# A nanobody against a pseudomurein-binding protein, mutation by mutation

The starting design is a 121-residue nanobody that sits against a mostly helical surface of a pseudomurein-binding protein from Methanosphaera, touching it with all three CDR loops. The structures and binding effects described here are all computed, not measured.

Target sequence, possibly a single domain of the protein: MKIKKEVKKELTKEEYSDFIKKVISINEKQKSMPSYVMIDDVKIYKNEYIEAIENVNKFILENGRHPETITIYVKRRRK

Starting nanobody: EVQLLESGGGLVQPGGSLRLSCAASGFSFILSIMSWVRQAPGKGPEWVSGITWLGSATYYADSVKGRFTISRDNSKNTLYLQMNSLRAEDTAVYYCARLTYGLDGFKVDYRGQGTLVTVSS

In silico complex, binder last:
Amino acid sequence: MKIKKEVKKELTKEEYSDFIKKVISINEKQKSMPSYVMIDDVKIYKNEYIEAIENVNKFILENGRHPETITIYVKRRRK
Amino acid sequence: EVQLLESGGGLVQPGGSLRLSCAASGFSFILSIMSWVRQAPGKGPEWVSGITWLGSATYYADSVKGRFTISRDNSKNTLYLQMNSLRAEDTAVYYCARLTYGLDGFKVDYRGQGTLVTVSS
Repeated sequence: MKIKKEVKKELTKEEYSDFIKKVISINEKQKSMPSYVMIDDVKIYKNEYIEAIENVNKFILENGRHPETITIYVKRRRK
Repeated sequence: EVQLLESGGGLVQPGGSLRLSCAASGFSFILSIMSWVRQAPGKGPEWVSGITWLGSATYYADSVKGRFTISRDNSKNTLYLQMNSLRAEDTAVYYCARLTYGLDGFKVDYRGQGTLVTVSS
């Protein structure tokens, strides 16, 4: 059983807050989430950033504060 | 124009069940952490339950764990609370609440008008 996922990007609090705000803004404008976002010239696909956002949400609900960093993992692209 | 409208409260006997609903409009419901908060007569507000954007994780106060279930239907912009095995101490006004994202702070930025649940024999 493999126990580690490949890391795509590690983000500071400022970086992930900015990208979450961008996702929300785009969704409000076009009524759908973006298929990807760019962070430091790295393309983060929807299935990758959704998992990261869920992990932020879990941390907030568990701890009553936002995490200092998060990790985005490589995931397979949807066909 | 954020709106949260709770419904489903009422009078129920101990051991009974109720299902609360919260209809949301005026914001991107799928992009919000949602929660239930209750306030019993003469007491301060008590956090009851919370749920992530996609519902992949749910969280409960110890006082309701095992009896209450939070869920959401993002296609209907609706939050739910299934309350089973109700007790007199569950008597309260129940509020649907939205949590705001922010690096500088973390707070409930809106709640509805509430729905009254009375558990009495």

Residues are numbered sequentially along each chain, without an antibody numbering scheme. In CDR1, the binder's Ile30 and Leu31 rest on target Met33. In CDR2, Thr52, Ser56 and the backbones of Trp53 and Leu54 hydrogen bond to target Glu54. In CDR3, Tyr101 and Phe106 lie against target Ile60, while the backbone of Gly102 hydrogen bonds to target His66.

Each variant is made from the best design so far, called the current lead, and compared with it.

## The edge of CDR1 and the middle of CDR2

Consider S28F together with S56L. Relative to the starting design, predicted affinity is lowered. The binder's Ser28 only grazes target Asn27 and Glu28, whereas its Ser56 hydrogen bonds to target Glu54, something a leucine side chain cannot do. That is a plausible cost, but the variant has no reliable modelled pose, and either mutation could be responsible.

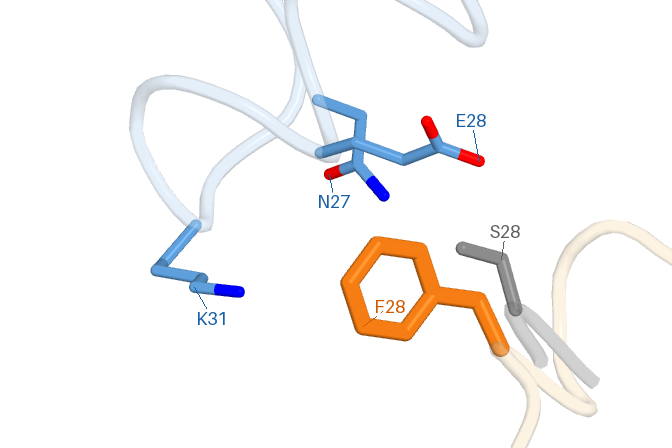
S28F beside target Asn27, Glu28 and Lys31, with the old side chain in gray, the new one in orange and target residues in blue. These views use one predicted model apiece and draw its polar contacts as dashes; the text goes by what most predictions agree on, which may be fewer bonds.

For the T52N variant, the computed strength of binding shrinks sharply. The binder's Thr52 hydrogen bonds to target Glu54 and fits against Asn57 and Lys58 on the same helix. Asparagine is polar too, but its longer reach and different shape may not suit this space. No dependable pose is available to check that idea.

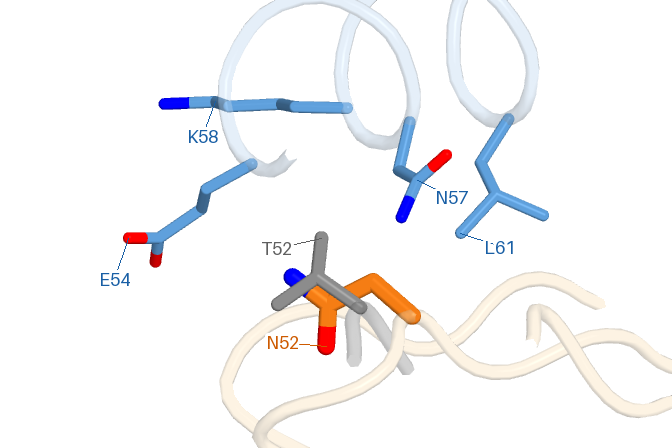
T52N among target Glu54, Asn57, Lys58 and Leu61.

Should S28A be made, recognition of the target is expected to improve. Alanine, like the serine it replaces, only brushes target Asn27 and Glu28, so the local contacts do not explain the gain. Farther away, the backbone of binder Trp53 picks up a hydrogen bond to target Asn57. S28A is carried forward.

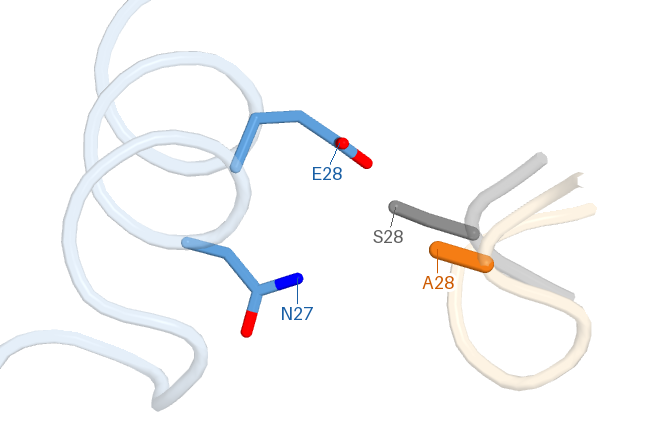
S28A next to target Asn27 and Glu28.

## CDR3 near target His66, and CDR2 on the helix

G105S, compared with the current lead, is predicted to roughly preserve affinity. Both glycine and serine make only glancing contact with target His66. The backbone bond from binder Trp53 to target Asn57 disappears without evident cost, which suggests it matters little. The lead keeps Gly105.

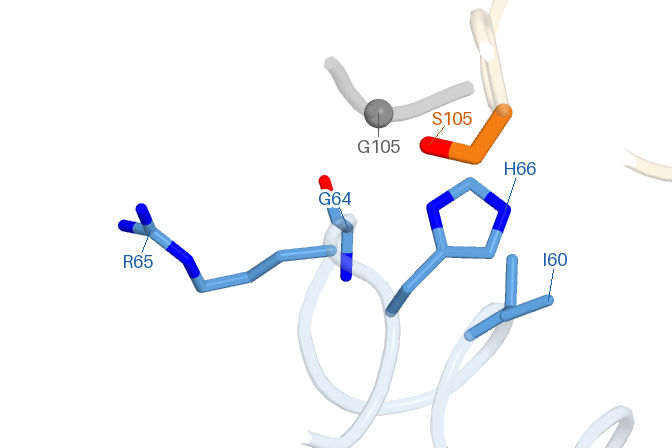
G105S near target Ile60, Gly64, Arg65 and His66.

Modelled binding by the variant carrying T52L and G102T trails far behind that of the current lead. Leucine lacks the hydroxyl that binder Thr52 offers to target Glu54, and threonine may restrict the backbone through which binder Gly102 bonds to target His66. The complex cannot be placed with confidence, and the two effects cannot be separated.

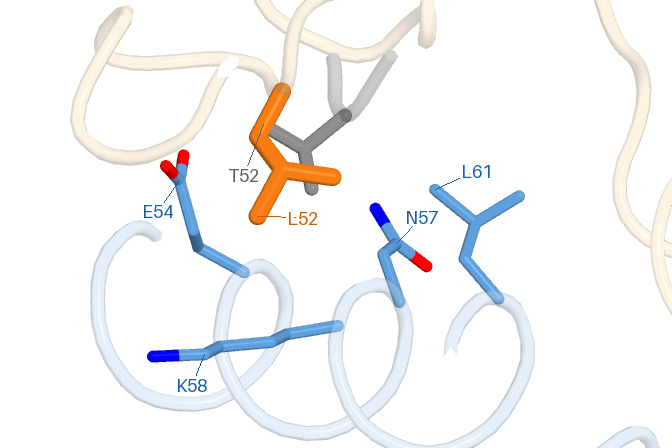
T52L with target Glu54, Asn57, Lys58 and Leu61.

The T52N variant's predicted affinity, now with S28A in place, probably sinks far below that of the current lead. Once again, giving up threonine's fit against target Glu54, Asn57 and Lys58 leaves no trustworthy pose. Being able to form hydrogen bonds is apparently not enough at this position.

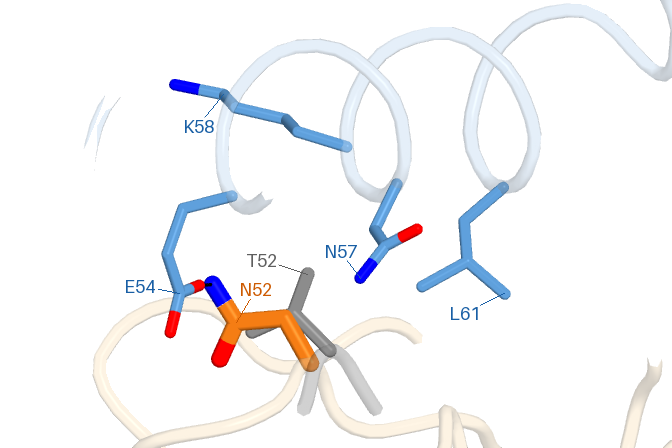
T52N facing target Glu54, Asn57, Lys58 and Leu61.

Consider L103Y. Relative to the current lead, computed affinity is raised. In the lead, binder Leu103 leans on target Lys13, while the tyrosine only skims that residue and target His66.

The benefit may come from a shift in how the nanobody sits. Its framework Trp47 now meets target Leu61, and its Phe106 meets target Asn57. In exchange, binder Ile33 leaves target Leu61, binder Thr52 leaves target Lys58, and binder Trp53 loses its backbone bond to target Asn57. L103Y joins S28A in the lead.

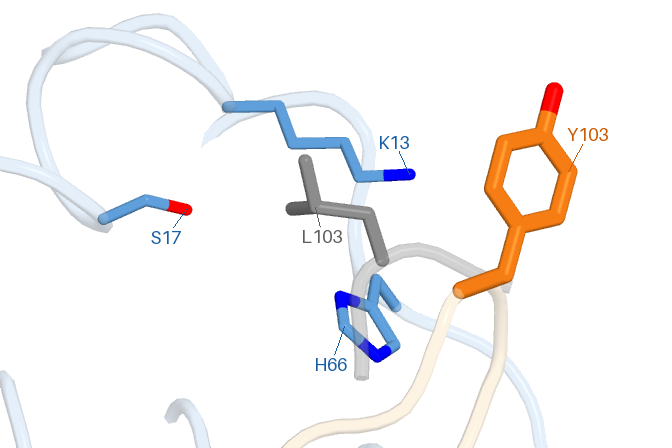
L103Y near target Lys13, Ser17 and His66.

## CDR1 on target Met33, and the CDR2 turn

For the L31K variant, the predicted strength of binding falls steeply. The binder's Leu31 nestles among target Ile24, Asn27 and Met33, a largely nonpolar setting. Lysine would bring in a charge that is costly to take out of water. That is a likely explanation, though the variant's pose is too uncertain to inspect.

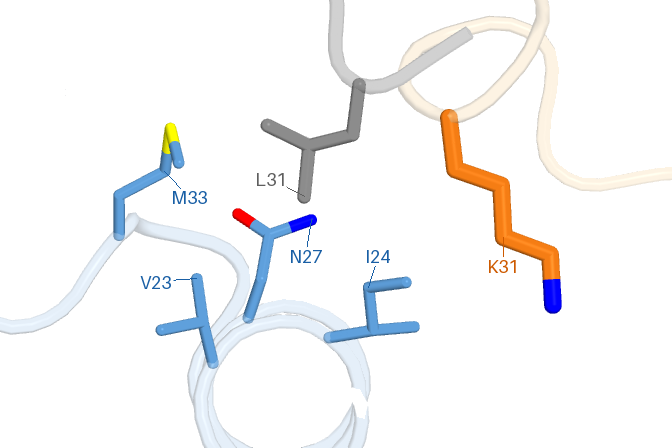
L31K among target Val23, Ile24, Asn27 and Met33.

Should G55R be made, recognition of the target is expected to deteriorate badly. The binder's Gly55 has only slight contact with target Glu54, but it lies amid the CDR2 residues that bond to that glutamate. Glycine allows backbone angles that other residues resist, so arginine may distort the turn. No convincing pose emerges.

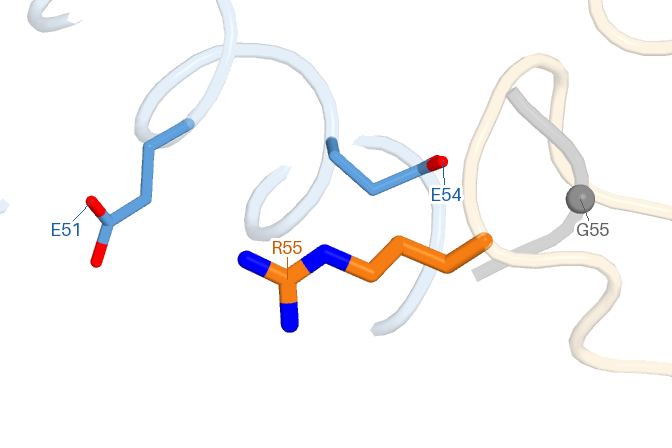
G55R beside target Glu51 and Glu54.

## The target's Arg65 loop and the neighboring helices

D104H, compared with the current lead, is predicted to reduce affinity. The binder's Asp104 lies against target Arg65, a negative side chain beside a positive one, while histidine finds no consistent partner. Losing that attraction may explain the drop. Other contacts also shift, including the loss of a backbone bond from binder Ser56 to target Glu54.

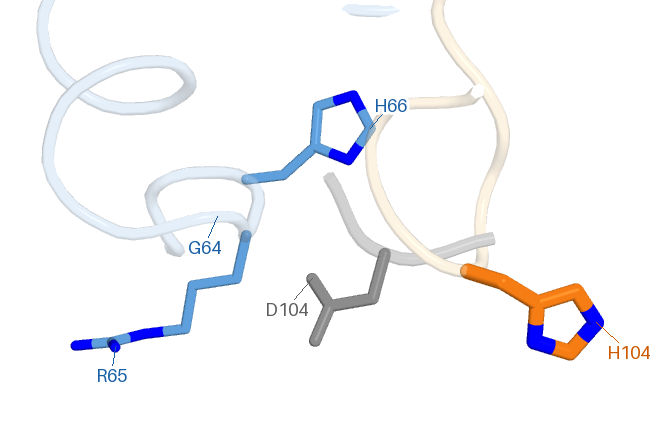
D104H by target Gly64, Arg65 and His66.

Computed binding by the variant with T52S and G105Y falls short of that of the current lead. Serine at binder position 52 keeps the hydrogen bond to target Glu54 and the contact with Asn57, but loses the contact that threonine makes with target Leu61 in this lead. Binder Tyr105 retains glycine's backbone bond to target His66, and binder Tyr103 gains such a bond too. Threonine's missing methyl group could be the cost, but so could the added bulk in CDR3.

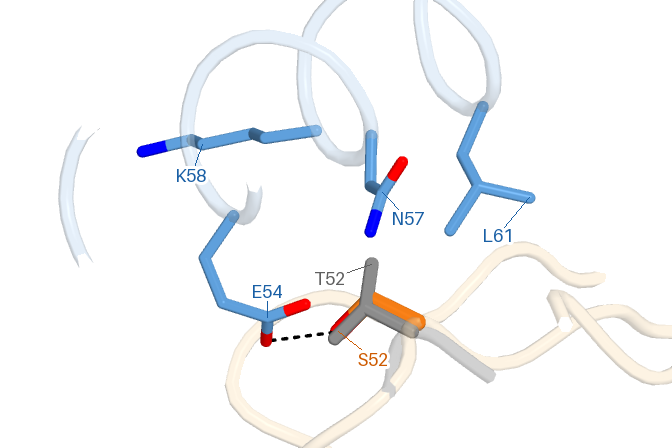
T52S against target Glu54, Asn57, Lys58 and Leu61.

The W53G variant's modelled affinity probably rises above that of the current lead. The binder's Trp53 presses against target Ile24 and Ile53. Glycine gives up those contacts but keeps the backbone hydrogen bond to target Glu54.

With the ring gone, CDR1 settles differently. Binder Leu31 trades target Asn27 for Ile50 and Ile53, and binder Ala28 reaches target Met33, although over in CDR3, Phe106 loses touch with target Asn57. The tryptophan may have been holding CDR1 away from a better nonpolar fit, so a side chain's own contacts can be a poor guide to its worth. W53G is carried forward.

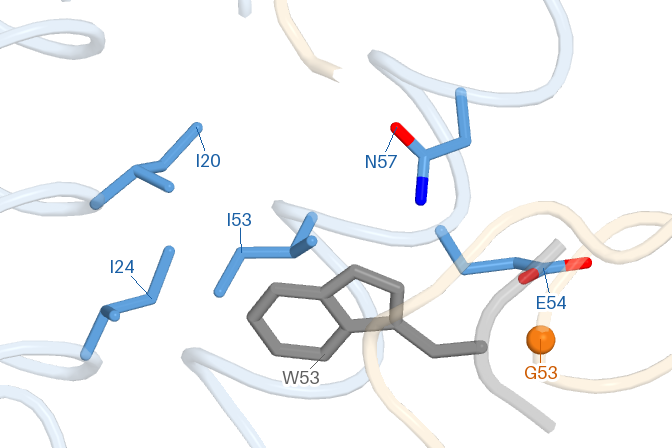
W53G with target Ile20, Ile24, Ile53, Glu54 and Asn57.

Consider Y103L, which restores the starting residue. Relative to the current lead, predicted affinity is neither clearly raised nor lowered. Tyrosine only grazes target His66, and leucine has no lasting contact. Binder Tyr101 loses target Ile20, and binder Gly102 loses its backbone bond to target His66, with little effect. Tyrosine's earlier advantage seems to depend on the rest of the design. The lead retains Tyr103.

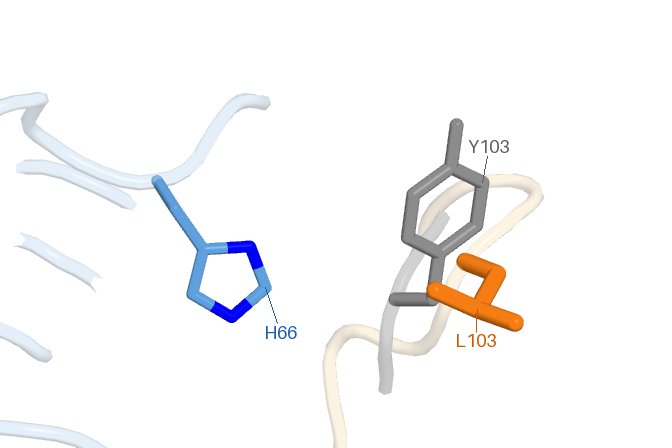
Y103L near target His66.

## Around target Ile50 and Glu54

For the G55Y variant, the modelled strength of binding shrinks greatly. In the current lead, the Gly55 backbone hydrogen bonds to target Glu54. Tyrosine keeps that bond and adds packing against target Ile50, Glu51 and Glu54. However, binder Ala28 and Ile30 come away from target Met33, and binder Leu31 from target Ile50. As with arginine, a large side chain in this turn appears to disturb how the nanobody sits, outweighing any new contacts.

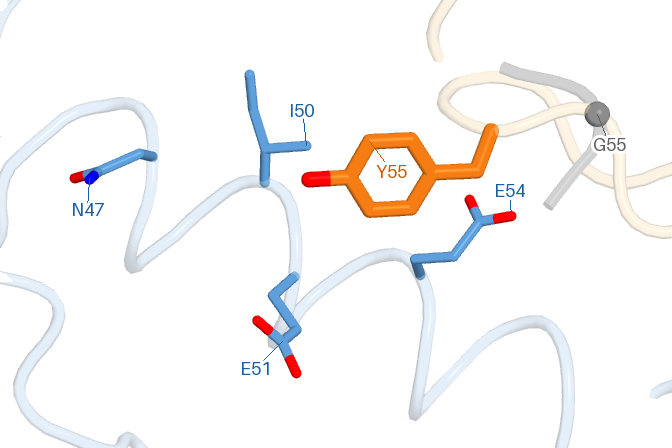
G55Y near target Asn47, Ile50, Glu51 and Glu54, with the old binder laid onto the new pose.

Should I30G be made, recognition of the target is predicted to weaken. The binder's Ile30 spans target Met33 and Ile50, and glycine holds on to neither. Its CDR1 neighbors suffer too: Ala28 loses target Met33, and Leu31 loses target Ile50 and a backbone bond to Asn57. Binder Ile33 gains contact with target Ile60 and Leu61, but apparently not enough to make up for the lost nonpolar packing.

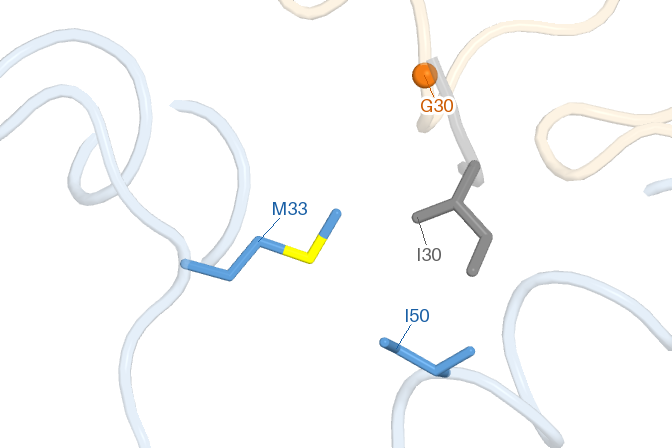
I30G beside target Met33 and Ile50.

S56D, compared with the current lead, is predicted to reduce affinity severely. The binder's Ser56 hydrogen bonds to target Glu54 through both its backbone and its hydroxyl. Aspartate keeps the backbone bond but replaces the hydroxyl with a negative charge close to the glutamate's own. Exchanging a hydrogen bond for repulsion is the likely cause, and CDR1 also loses some contact with target Met33 and Ile50.

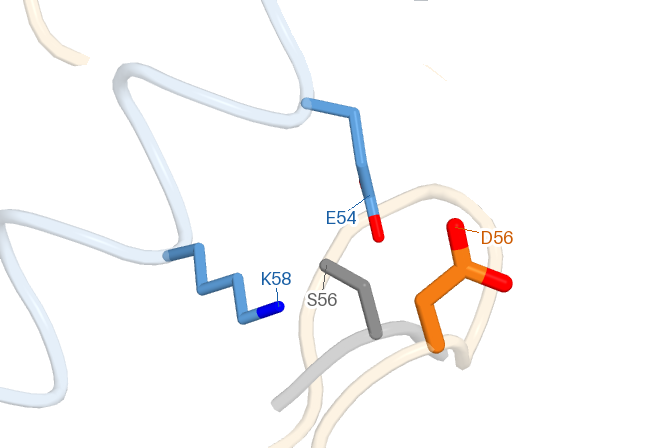
S56D next to target Glu54 and Lys58.

## Target Ile24 and the surrounding interface

Predicted binding by the variant combining S32F and Y103R surpasses that of the current lead. Binder Ser32 hardly reaches target Asn57, whereas phenylalanine lays its ring against target Ile24, one of the residues that binder Trp53 used to cover. Arginine at binder position 103, like tyrosine, only skims target His66.

Elsewhere, binder Ile33 regains target Leu61 and binder Phe106 regains target Asn57, while binder Leu31 gives up target Ile53 and its backbone bond to Asn57. The new ring contact is an appealing explanation, but neither mutation is tested alone. Both are carried forward.

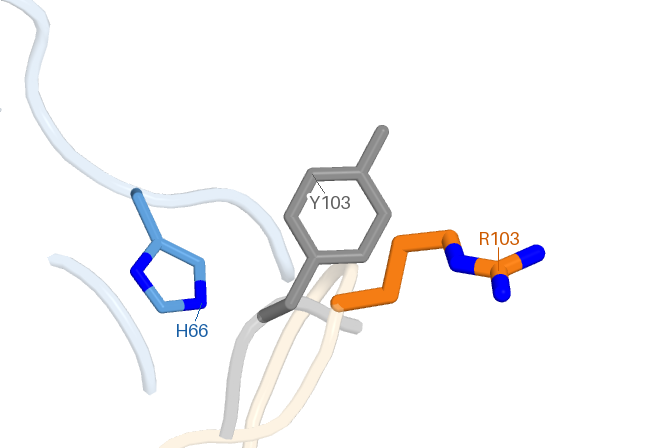
Y103R beside target His66.

The L31Q variant's computed affinity probably drops far below that of the current lead. Binder Leu31 now sits against target Met33, Tyr49 and Ile50. Glutamine is similar in size, but its amide needs hydrogen bond partners that this patch is poorly equipped to supply. Like lysine earlier, it yields no reliable pose, which suggests that the position needs a nonpolar side chain.

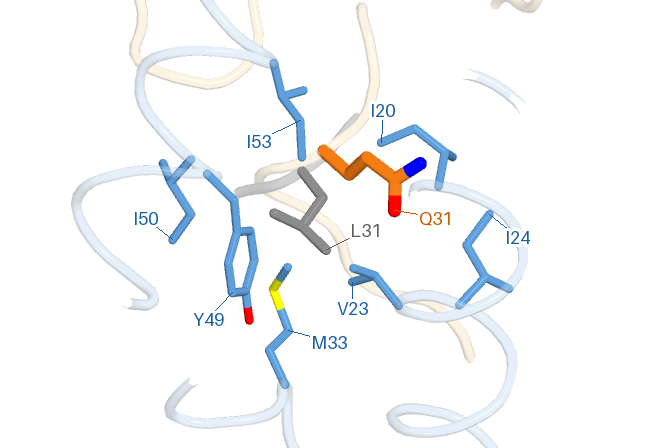
L31Q among target residues including Ile24, Met33, Tyr49 and Ile50.

Consider F32E together with T52F. Relative to the current lead, expected affinity is greatly lowered. The first mutation puts a charge where binder Phe32 meets target Ile24. The second puts a bulky ring where binder Thr52 bonds to target Glu54 and touches Asn57. Either could be damaging, and the binding mode is too uncertain to say more.

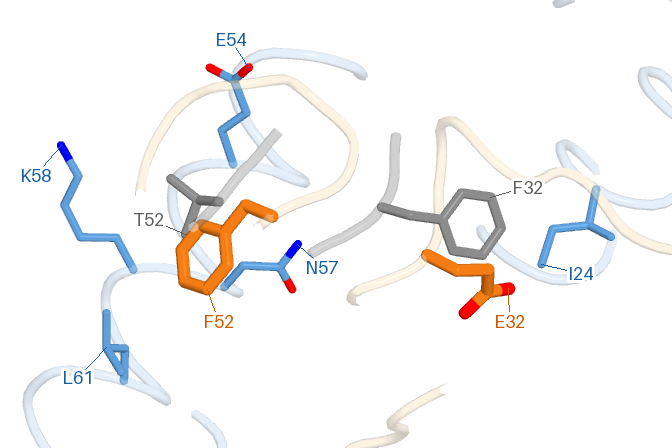
T52F and F32E with target Ile24, Glu54, Asn57, Lys58 and Leu61.

## The whole interface

The best design of the series carries S28A, S32F, W53G and L103R relative to the start. It is predicted to bind far better than the starting design, and its interface is modelled with confidence.

Its sequence: EVQLLESGGGLVQPGGSLRLSCAASGFAFILFIMSWVRQAPGKGPEWVSGITGLGSATYYADSVKGRFTISRDNSKNTLYLQMNSLRAEDTAVYYCARLTYGRDGFKVDYRGQGTLVTVSS

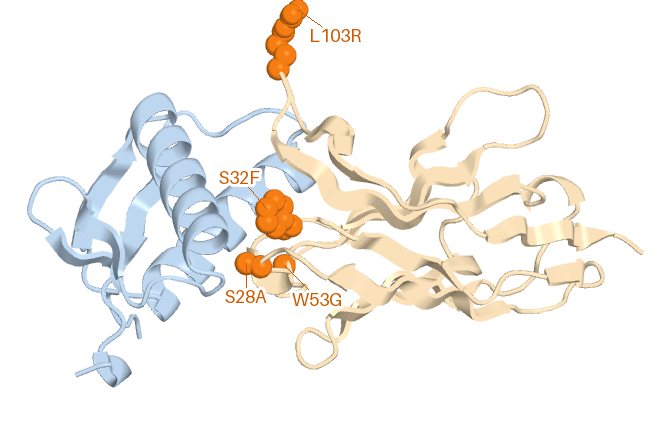
The whole final complex, with the target in pale blue, the binder in pale orange and the side chains that differ from the start as orange spheres.

The predictions favor a compact CDR2 that surrounds target Glu54 with backbone and hydroxyl hydrogen bonds. On the binder, that means threonine at 52, serine at 56 and glycines at 53 and 55, with Leu54 resting on target Ile50. Every variant that replaces binder Thr52 fares worse, although only asparagine is tried alone.

In CDR1, they favor nonpolar side chains: Ala28, Ile30 and Leu31 over the patch around target Met33 and Ile50, and probably Phe32 on target Ile24. At the other end of the site, binder Tyr101 and Phe106 cover target Asn57 and Ile60, and binder Ile33, Trp47 and Tyr59 gather around target Leu61, though none of these is varied here. CDR3 holds target His66 through the backbones of Gly102 and Gly105, while its position 103 appears to accept quite different side chains.

The predictions argue against polar or charged residues at binder position 31, stripping the side chain from 30, bulk at 55 and a negative charge at 56, and they prefer aspartate to histidine at 104. Above all, they favor a binder whose CDR2 holds target Glu54 while leaving CDR1 room to settle on the nonpolar surface beside it.